Engineer: The site on this phage integrase SAM-like domain-containing protein from Limosilactobacillus reuteri mixes aromatic rings with acidic side chains. How does a small helical binder cover the greasy surface without stranding the charges beside it?

Target: MVQVGKKRAIKFWKYYKEWYETYKYGDVRDVTYQRYILTGKQIKKLAPDLMLDKITRADIQKLINAYGQTHEKVTVRNFYRLLEAPIRDAVYEGWISRDPCYKIRITSQVRRKRNLRNG

Starting minibinder: SRRENMDEAALLRMKIHLLQRKIAQVQRRIAAGIRVEKNKALVRHHQRKLRKAQRELRAVEAKLAQ

In silico complex, binder last:
């Protein structure tokens, strides 16, 4: 049995991939599963060296801010929503010692294109 | 390298834990389906998922033992 609470040298993007492959494959619609895959690729791109047992609130906020440099706010919120369950599971298991999602702000530097067309 | 082997072992142990948790969840759904709904198709669906998860668990355990 794997010990709970023992520190692990596991990258966050690798945990995220193992998590959705375990819990979501075959359990959600294909389009939803593709969203998990794409989210995992973005975590790897934006935070490749972030370690699961070292995640802080600042690390999650930096990830959200980085994603928001090129995506509108609704898209960033949806990205963040796909992080919540696996992080909550990791906190429950003791792999993350403190909830890093406490008071995370959804930010974006990109305006919604629908509004631009109406202008 | 030795660091890569330690990192891989940690990842495999993580996957084992995730699979064990999934297996427990599916077993609870099977028990609930038998008791409450008597829906044989739903029970068979979860039984297939259980067998698949158990095979995955064995494969990961074997890989870790190498």
């Amino acid at each position: 049995m794997v010990q709970v609470g023992k520190k692990r040298a596991i990258k966050f993007w690798k945990y995220y991939k193992e998590w959705y492959e375990t819990y979501k494959y075959g359990d959600v619609r294909d389009v939803t599963y593709q969203r998990y895959i794409l989210t995992g690729k973005q975590i790897k791109k934006l935070a490749p060296d972030l370690m699961l047992d070292k995640i802080t609130r600042a690390d999650i906020q930096k990830l959200i801010n980085a994603y928001g440099q090129t995506h509108e706010k609704v898209t960033v919120r949806n990205f963040y929503r796909l992080l919540e369950a696996p992080i909550r599971d990791a906190v429950y298991e003791g792999w993350i010692s403190r909830d890093p999602c406490y008071k995370i702000r959804i930010t974006s530097q990109v305006r919604r294109k629908r509004n631009l067309r109406n202008g | 390298s030795r660091r890569e082997n330690m990192d891989e072992a940690a990842l495999l142990r993580m996957k084992i834990h995730l699979l064990q948790r999934k297996i427990a969840q599916v077993q609870r759904r099977i028990a609930a389906g038998i008791r409450v709904e008597k829906n044989k198709a739903l029970v068979r669906h979860h039984q297939r998922k259980l067998r698949k998860a158990q095979r995955e668990l064995r494969a990961v355990e074997a890989k870790l033992a190498q």

Analyst: The structures and outcomes here are all computed, with nothing measured at the bench. At the start, the binder's first helix lays M14 and L18 against a patch that includes the target's I10, Y15, Y23 and W95, while its K15 and R21 pair with nearby acids. Each design is compared with the template, the best so far.

Engineer: What do M14L and H45F do together?

Analyst: Predicted affinity rises. Leucine, in the first helix, keeps methionine's contacts with the target's I10, Y15 and W95 and adds R8 and E18. In the second helix, phenylalanine grazes the target's G26, where histidine has no stable partner. Either change could be responsible, and both enter the template.

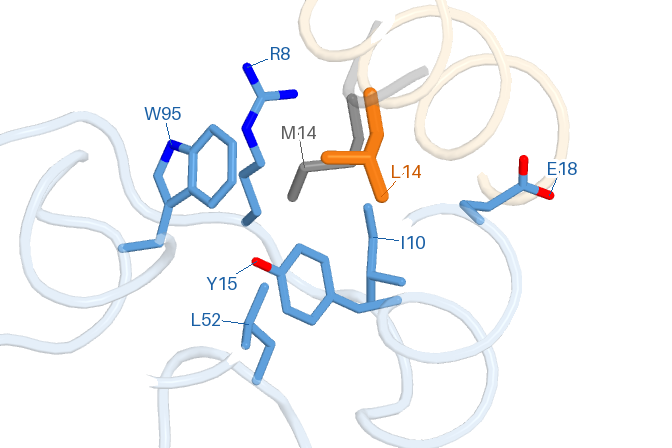
M14L, with the old side chain gray, the new one orange and target residues, including I10, Y15 and W95, blue. Each close-up shows one of several predicted models, with close polar atoms joined by dashes; the text goes by what most predictions agree on, which may be fewer bonds.

Engineer: And K15Y, in the first helix?

Analyst: Predicted affinity falls sharply, and the binder has no reliable placement. Lysine forms a salt bridge with the target's E18 and a hydrogen bond with its T22. A rigid, neutral ring probably suits this acidic spot poorly.

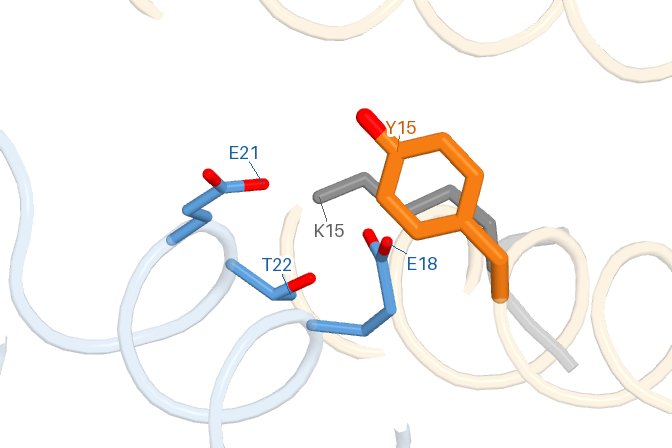
K15Y with the target's E18, E21 and T22.

Engineer: What about K15R?

Analyst: Predicted affinity holds about level. Arginine preserves both interactions and also pairs with the target's E21. A flexible cation seems sufficient, and the added salt bridge brings no evident gain. Lysine stays.

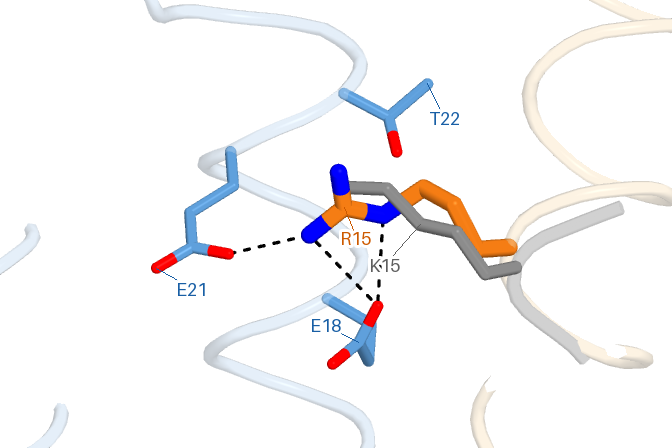
K15R with the target's E18, E21 and T22.

Engineer: How does V26L fare?

Analyst: Predicted affinity hardly moves. Neither side chain makes lasting contact with the target from this part of the first helix, so valine remains.

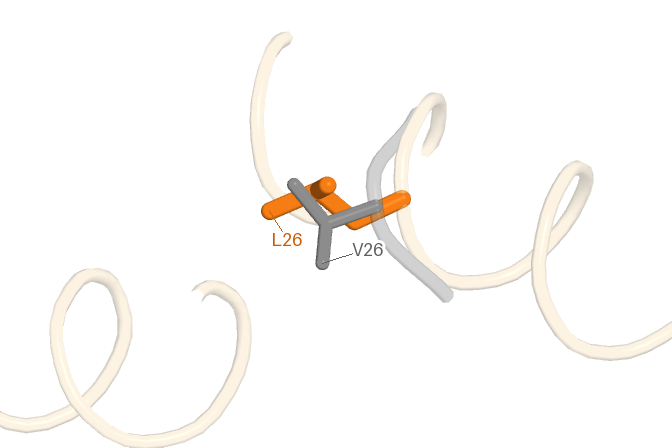
V26L, with no target residue near enough to draw.

Engineer: What happens with L11Y?

Analyst: It brings a large rise in predicted affinity and joins the template. Leucine rests against the target's E18, whereas tyrosine lies along both K14 and E18 and hydrogen-bonds to the glutamate. A ring with a polar tip plausibly suits these partly aliphatic, charged side chains.

The binder also shifts. Its R21 engages the target's Y23 and its R29 pairs with D27, while its K15 loses the salt bridge to E18 and its L14 leaves R8 and E18. The gain may therefore extend beyond the new ring.

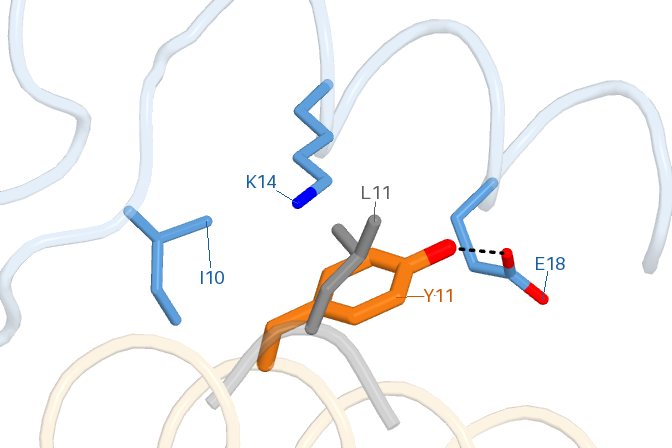
L11Y with the target's I10, K14 and E18.

Engineer: What about E8V with R29A?

Analyst: Predicted affinity falls, so neither is kept. The binder's E8 only brushes the target's K14, and valine loses that touch. Alanine removes the salt bridge to the target's D27, which looks the likelier cost, though the changes are not separated.

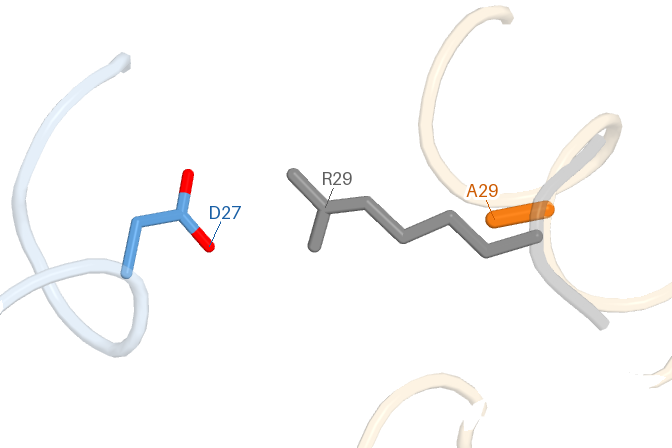
R29A with the target's D27.

Engineer: And K22I with H46L?

Analyst: The fall in predicted affinity is steep, with no dependable pose. In the template, K22 lies against the target's T22 and Y23, hydrogen-bonds to the Y23 backbone and pairs with D27. From the second helix, H46 hydrogen-bonds to the target's T22 backbone. Hydrocarbon side chains cannot supply those polar interactions, though either loss could dominate.

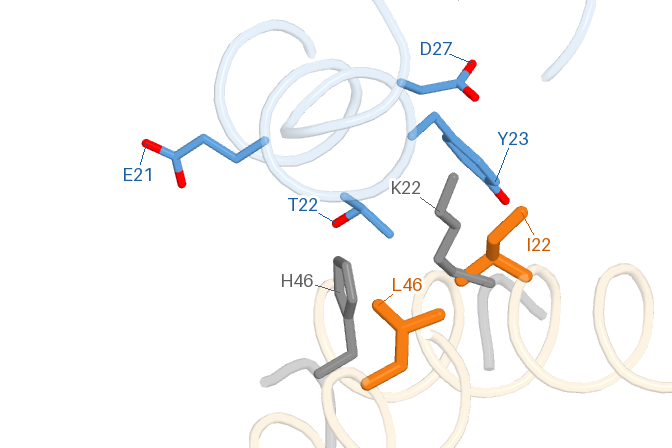
K22I and H46L with the target's T22, Y23 and D27.

Engineer: What do M6E and Y11H give?

Analyst: Predicted affinity is essentially unchanged. Binder position 6 has no stable contact either way. Histidine keeps the hydrogen bond to the target's E18 and touches I10 in place of K14, while the binder's L18 loses a backbone hydrogen bond to the target's Y23. Another hydrogen-bonding ring apparently serves at position 11, but the template keeps tyrosine.

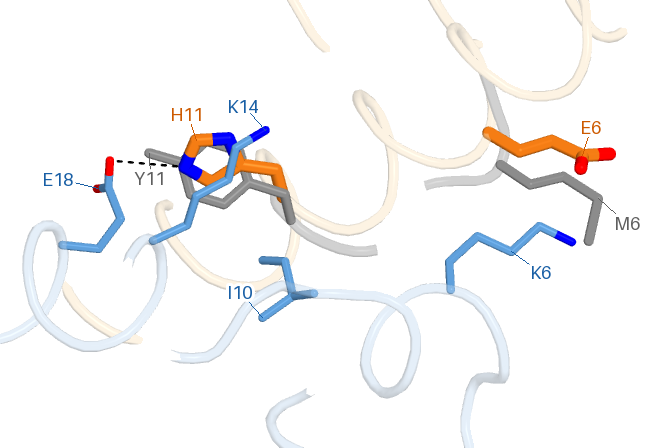
Y11H and M6E with the target's K6, I10, K14 and E18.

Engineer: How about R13H with L14T?

Analyst: There is no real change in predicted affinity, and neither is adopted. Histidine gives up arginine's contacts with the target's V2 and Q3 and just grazes R8. Threonine still touches the target's I10, Y15 and W95 and adds a hydrogen bond to R8. A loss and a gain could be cancelling.

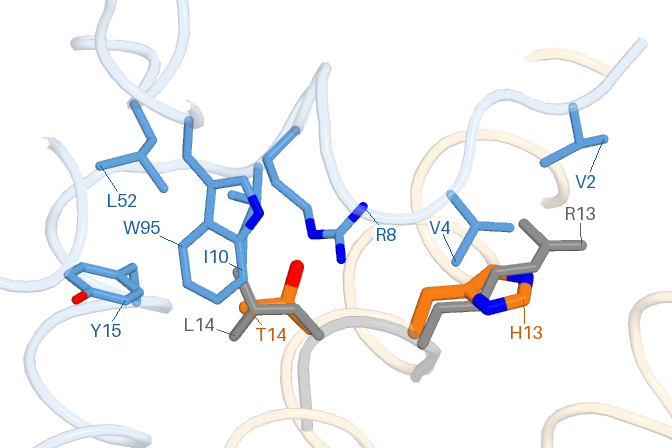
L14T and R13H with target residues including V2, R8, I10, Y15 and W95.

Engineer: And R13N alone?

Analyst: Predicted affinity falls a long way. Asparagine likewise leaves the target's V2 and Q3 for a slight touch on R8. Here the pose moves, costing the binder's Y11 its hold on E18 and its R21 the hydrogen bond to the target's Y23. The contacts at position 13 do not explain why this differs so much from the histidine design, which also carries L14T.

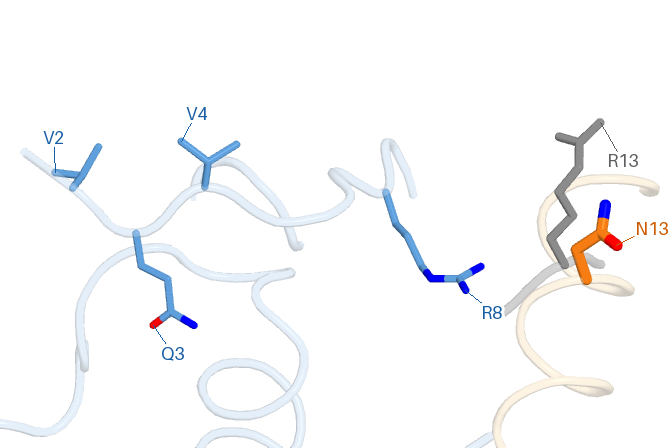
R13N with the target's V2, Q3, V4 and R8.

Engineer: What comes of R29W with E61K?

Analyst: Predicted affinity falls heavily. Tryptophan finds no lasting contact to replace the salt bridge with the target's D27, and position 61, in the second helix, stays clear of the target. As the binder shifts, its F45 leaves the target's Y25 and its H46 loses the hydrogen bond to the T22 backbone. The missing arginine is a plausible cause, but E61K could contribute.

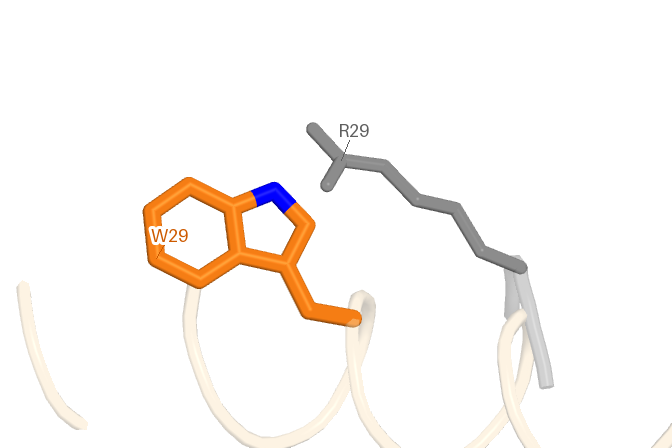
R29W, with the old binder laid onto the new pose and no target residue near enough to draw.

Engineer: What about D7M with R29Y?

Analyst: The result is a large fall in predicted affinity. Methionine loses aspartate's contact with the target's A9, and tyrosine loses the pairing with D27. The pose moves, and the binder's F45 again leaves Y25. Every design lacking R29 points to that salt bridge mattering, though each carries a second change.

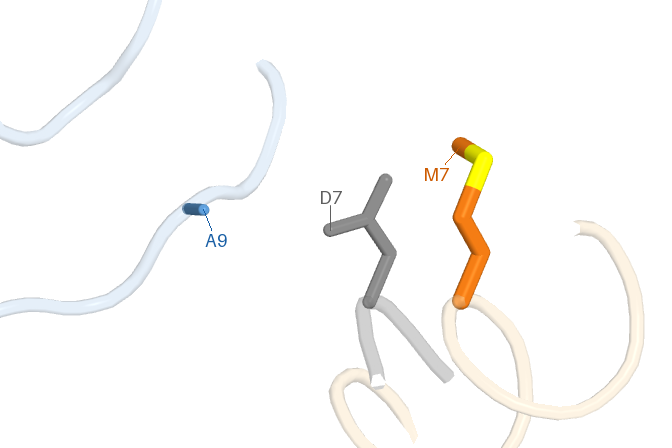
D7M with the target's A9.

Engineer: And D7W with F45L?

Analyst: Predicted affinity falls severely, leaving no trustworthy pose. In the template, D7 sits against the target's A9 and F45 against its Y25. Tryptophan may be too bulky, or leucine a poor substitute for ring contact, and this design cannot tell the two apart.

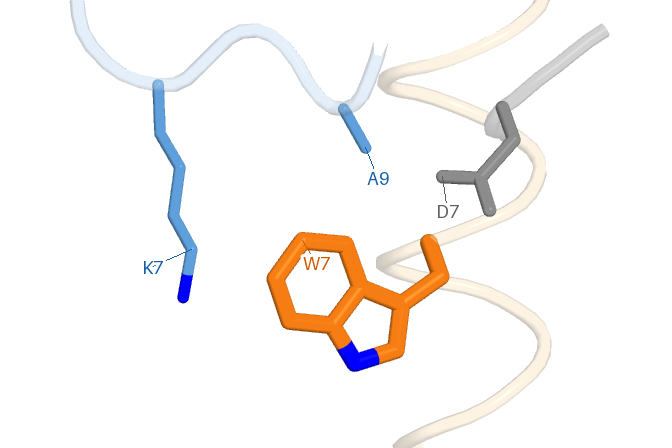
D7W, with the variant laid onto the earlier design's pose, beside the target's K7 and A9.

Engineer: What does L18F do?

Analyst: Predicted affinity falls substantially. Leucine nestles among the target's E18, T22, Y23 and W95 and makes a backbone hydrogen bond to Y23. Phenylalanine also reaches Y15 and W19 but lacks that bond, and the binder's L14 and H17 lose contact with the target's Y15 and E93, respectively. The ring probably crowds its neighbours, so touching more residues need not mean fitting better.

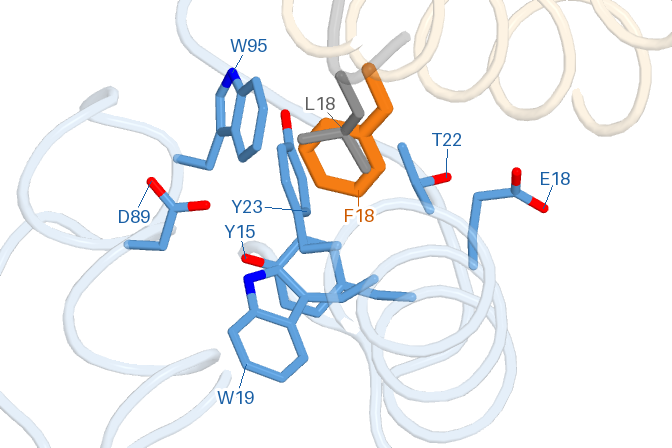
L18F with target residues including Y15, W19, T22, Y23 and W95.

Engineer: How does R13Y fare with L42A?

Analyst: Predicted affinity falls by a wide margin. Tyrosine keeps the target's V2 but loses Q3, and alanine in the second helix no longer reaches the target's Y25. The pose shifts and the binder's Y11 lets go of E18, as with R13N. That resemblance hints at position 13 without clearing L42A.

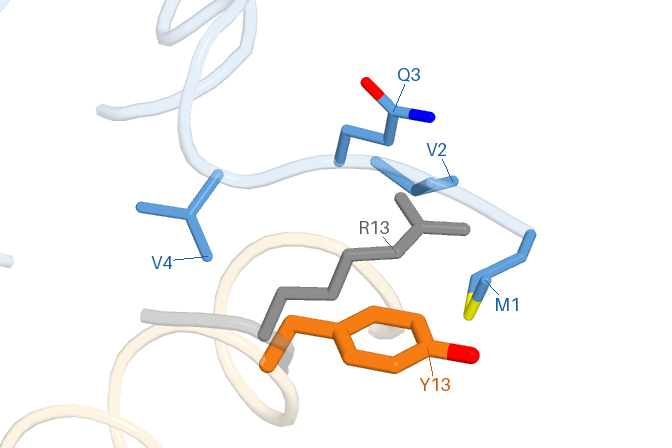
R13Y with the target's M1, V2, Q3 and V4.

Engineer: What about L14M with H17R?

Analyst: Predicted affinity rises, and both go into the template. The restored methionine covers the target's I10, Y15 and W95 and adds E18. Arginine lies against E93 and W95 as histidine does, but turns the hydrogen bond with E93 into a salt bridge. A long cation plausibly suits an acid beside an aromatic ring, although the credit cannot be divided.

Elsewhere, the binder's K15 pairs with E18 again and its L18 reaches the target's Y15 and W19. The binder's L18 and R21 both lose hydrogen bonds to Y23.

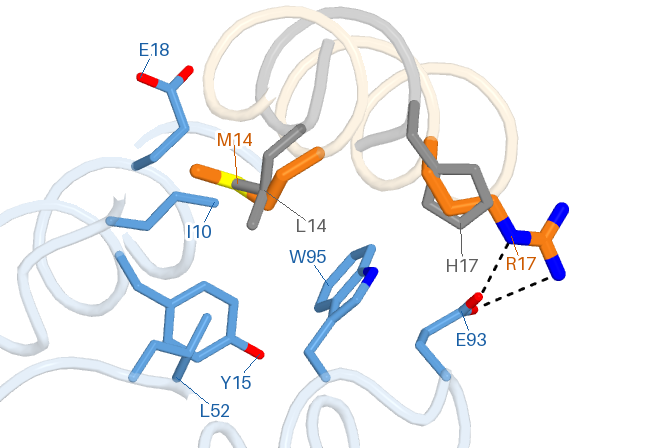
L14M and H17R with target residues including I10, Y15, E18, E93 and W95.

Engineer: And D7E with L19F?

Analyst: Predicted affinity falls, and the template stands. Glutamate only skims the target's A9, which aspartate sits against. Phenylalanine meets the target's T22 more fully than leucine does, but the binder's H46 stops resting against T22 and its K15 loses the salt bridge to E18. The ring may displace useful neighbours, or the longer acid may fit less well.

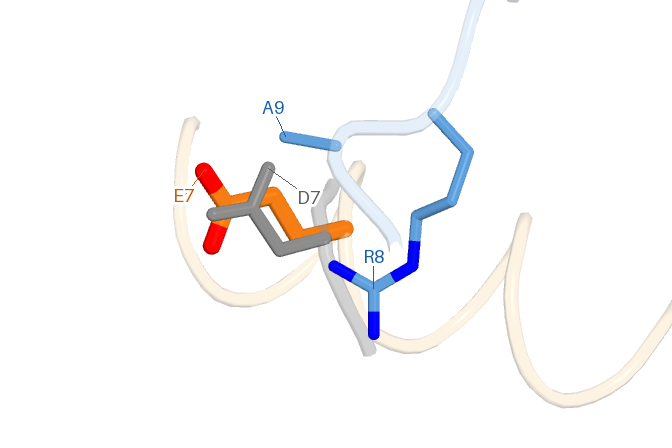
D7E with the target's R8 and A9.

Engineer: What happens with L18Y?

Analyst: Predicted affinity falls drastically, and no credible pose emerges. The template's leucine is surrounded by the target's Y15, E18, W19, T22, Y23 and W95. Taken with L18F, this suggests too little room for a ring, and burying a hydroxyl may add to the cost.

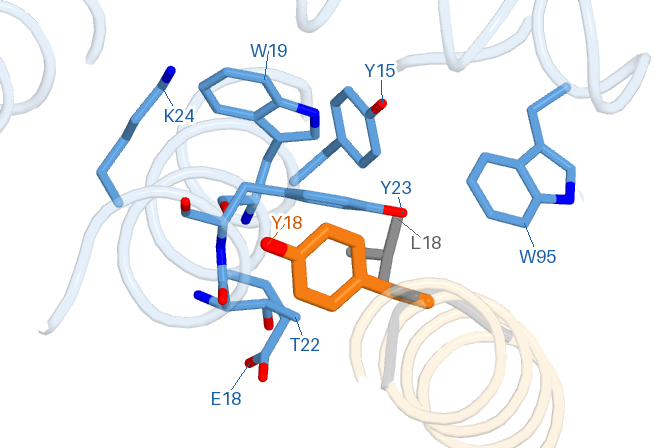
L18Y, with the variant laid onto the earlier design's pose, among target residues including Y15, W19, Y23 and W95.

Engineer: And R21K?

Analyst: Predicted affinity stays much the same. Arginine bridges the target's D89 and E93, while lysine keeps E93 and leans on Y23. Either cation seems acceptable, and arginine is retained.

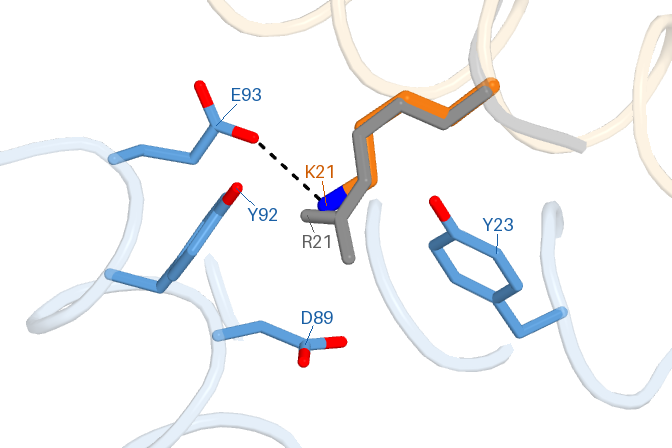
R21K with the target's Y23, D89, Y92 and E93.

Engineer: Which design comes out best overall?

Analyst: The template produced by L14M and H17R. It differs from the start by L11Y, H17R and H45F, with much higher predicted affinity and a confidently modelled interface.

Final minibinder: SRRENMDEAAYLRMKIRLLQRKIAQVQRRIAAGIRVEKNKALVRFHQRKLRKAQRELRAVEAKLAQ

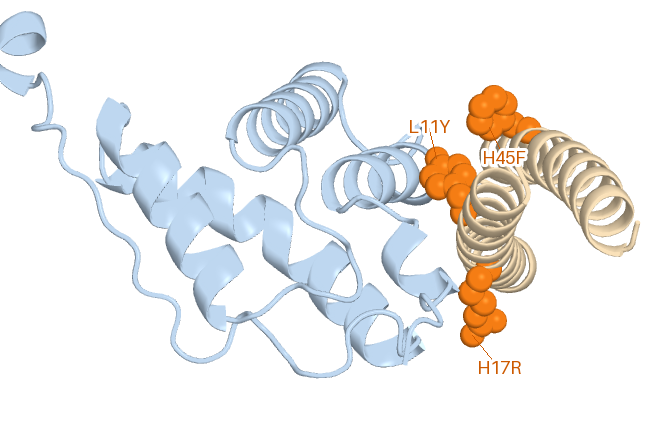
The whole final complex, with the target pale blue, the binder pale orange and side chains that differ from the start as orange spheres.

Engineer: So what does this target want from a binder?

Analyst: The predictions favor a compact nonpolar centre ringed by polar side chains. Binder position 18 suits leucine in the target's aromatic pocket, while position 14 accommodates methionine, leucine or, alongside R13H, threonine. Position 11 favors a ring that hydrogen-bonds to the target's E18, and tyrosine there gives the clearest gain from a single change.

Around these, the predictions favor cations: binder K15 facing the target's E18, R17 and R21 facing its E93 and D89 region, and K22 and R29 facing its D27. In the second helix, F45 meets the target's Y25 and H46 its T22 backbone. Support for R17, K22, R29, F45 and H46 comes only from paired changes.

They disfavor aromatic rings at binder positions 15 and 18, asparagine in place of R13, and designs that trade the polar contacts around the target's T22 and D27 for hydrophobic side chains.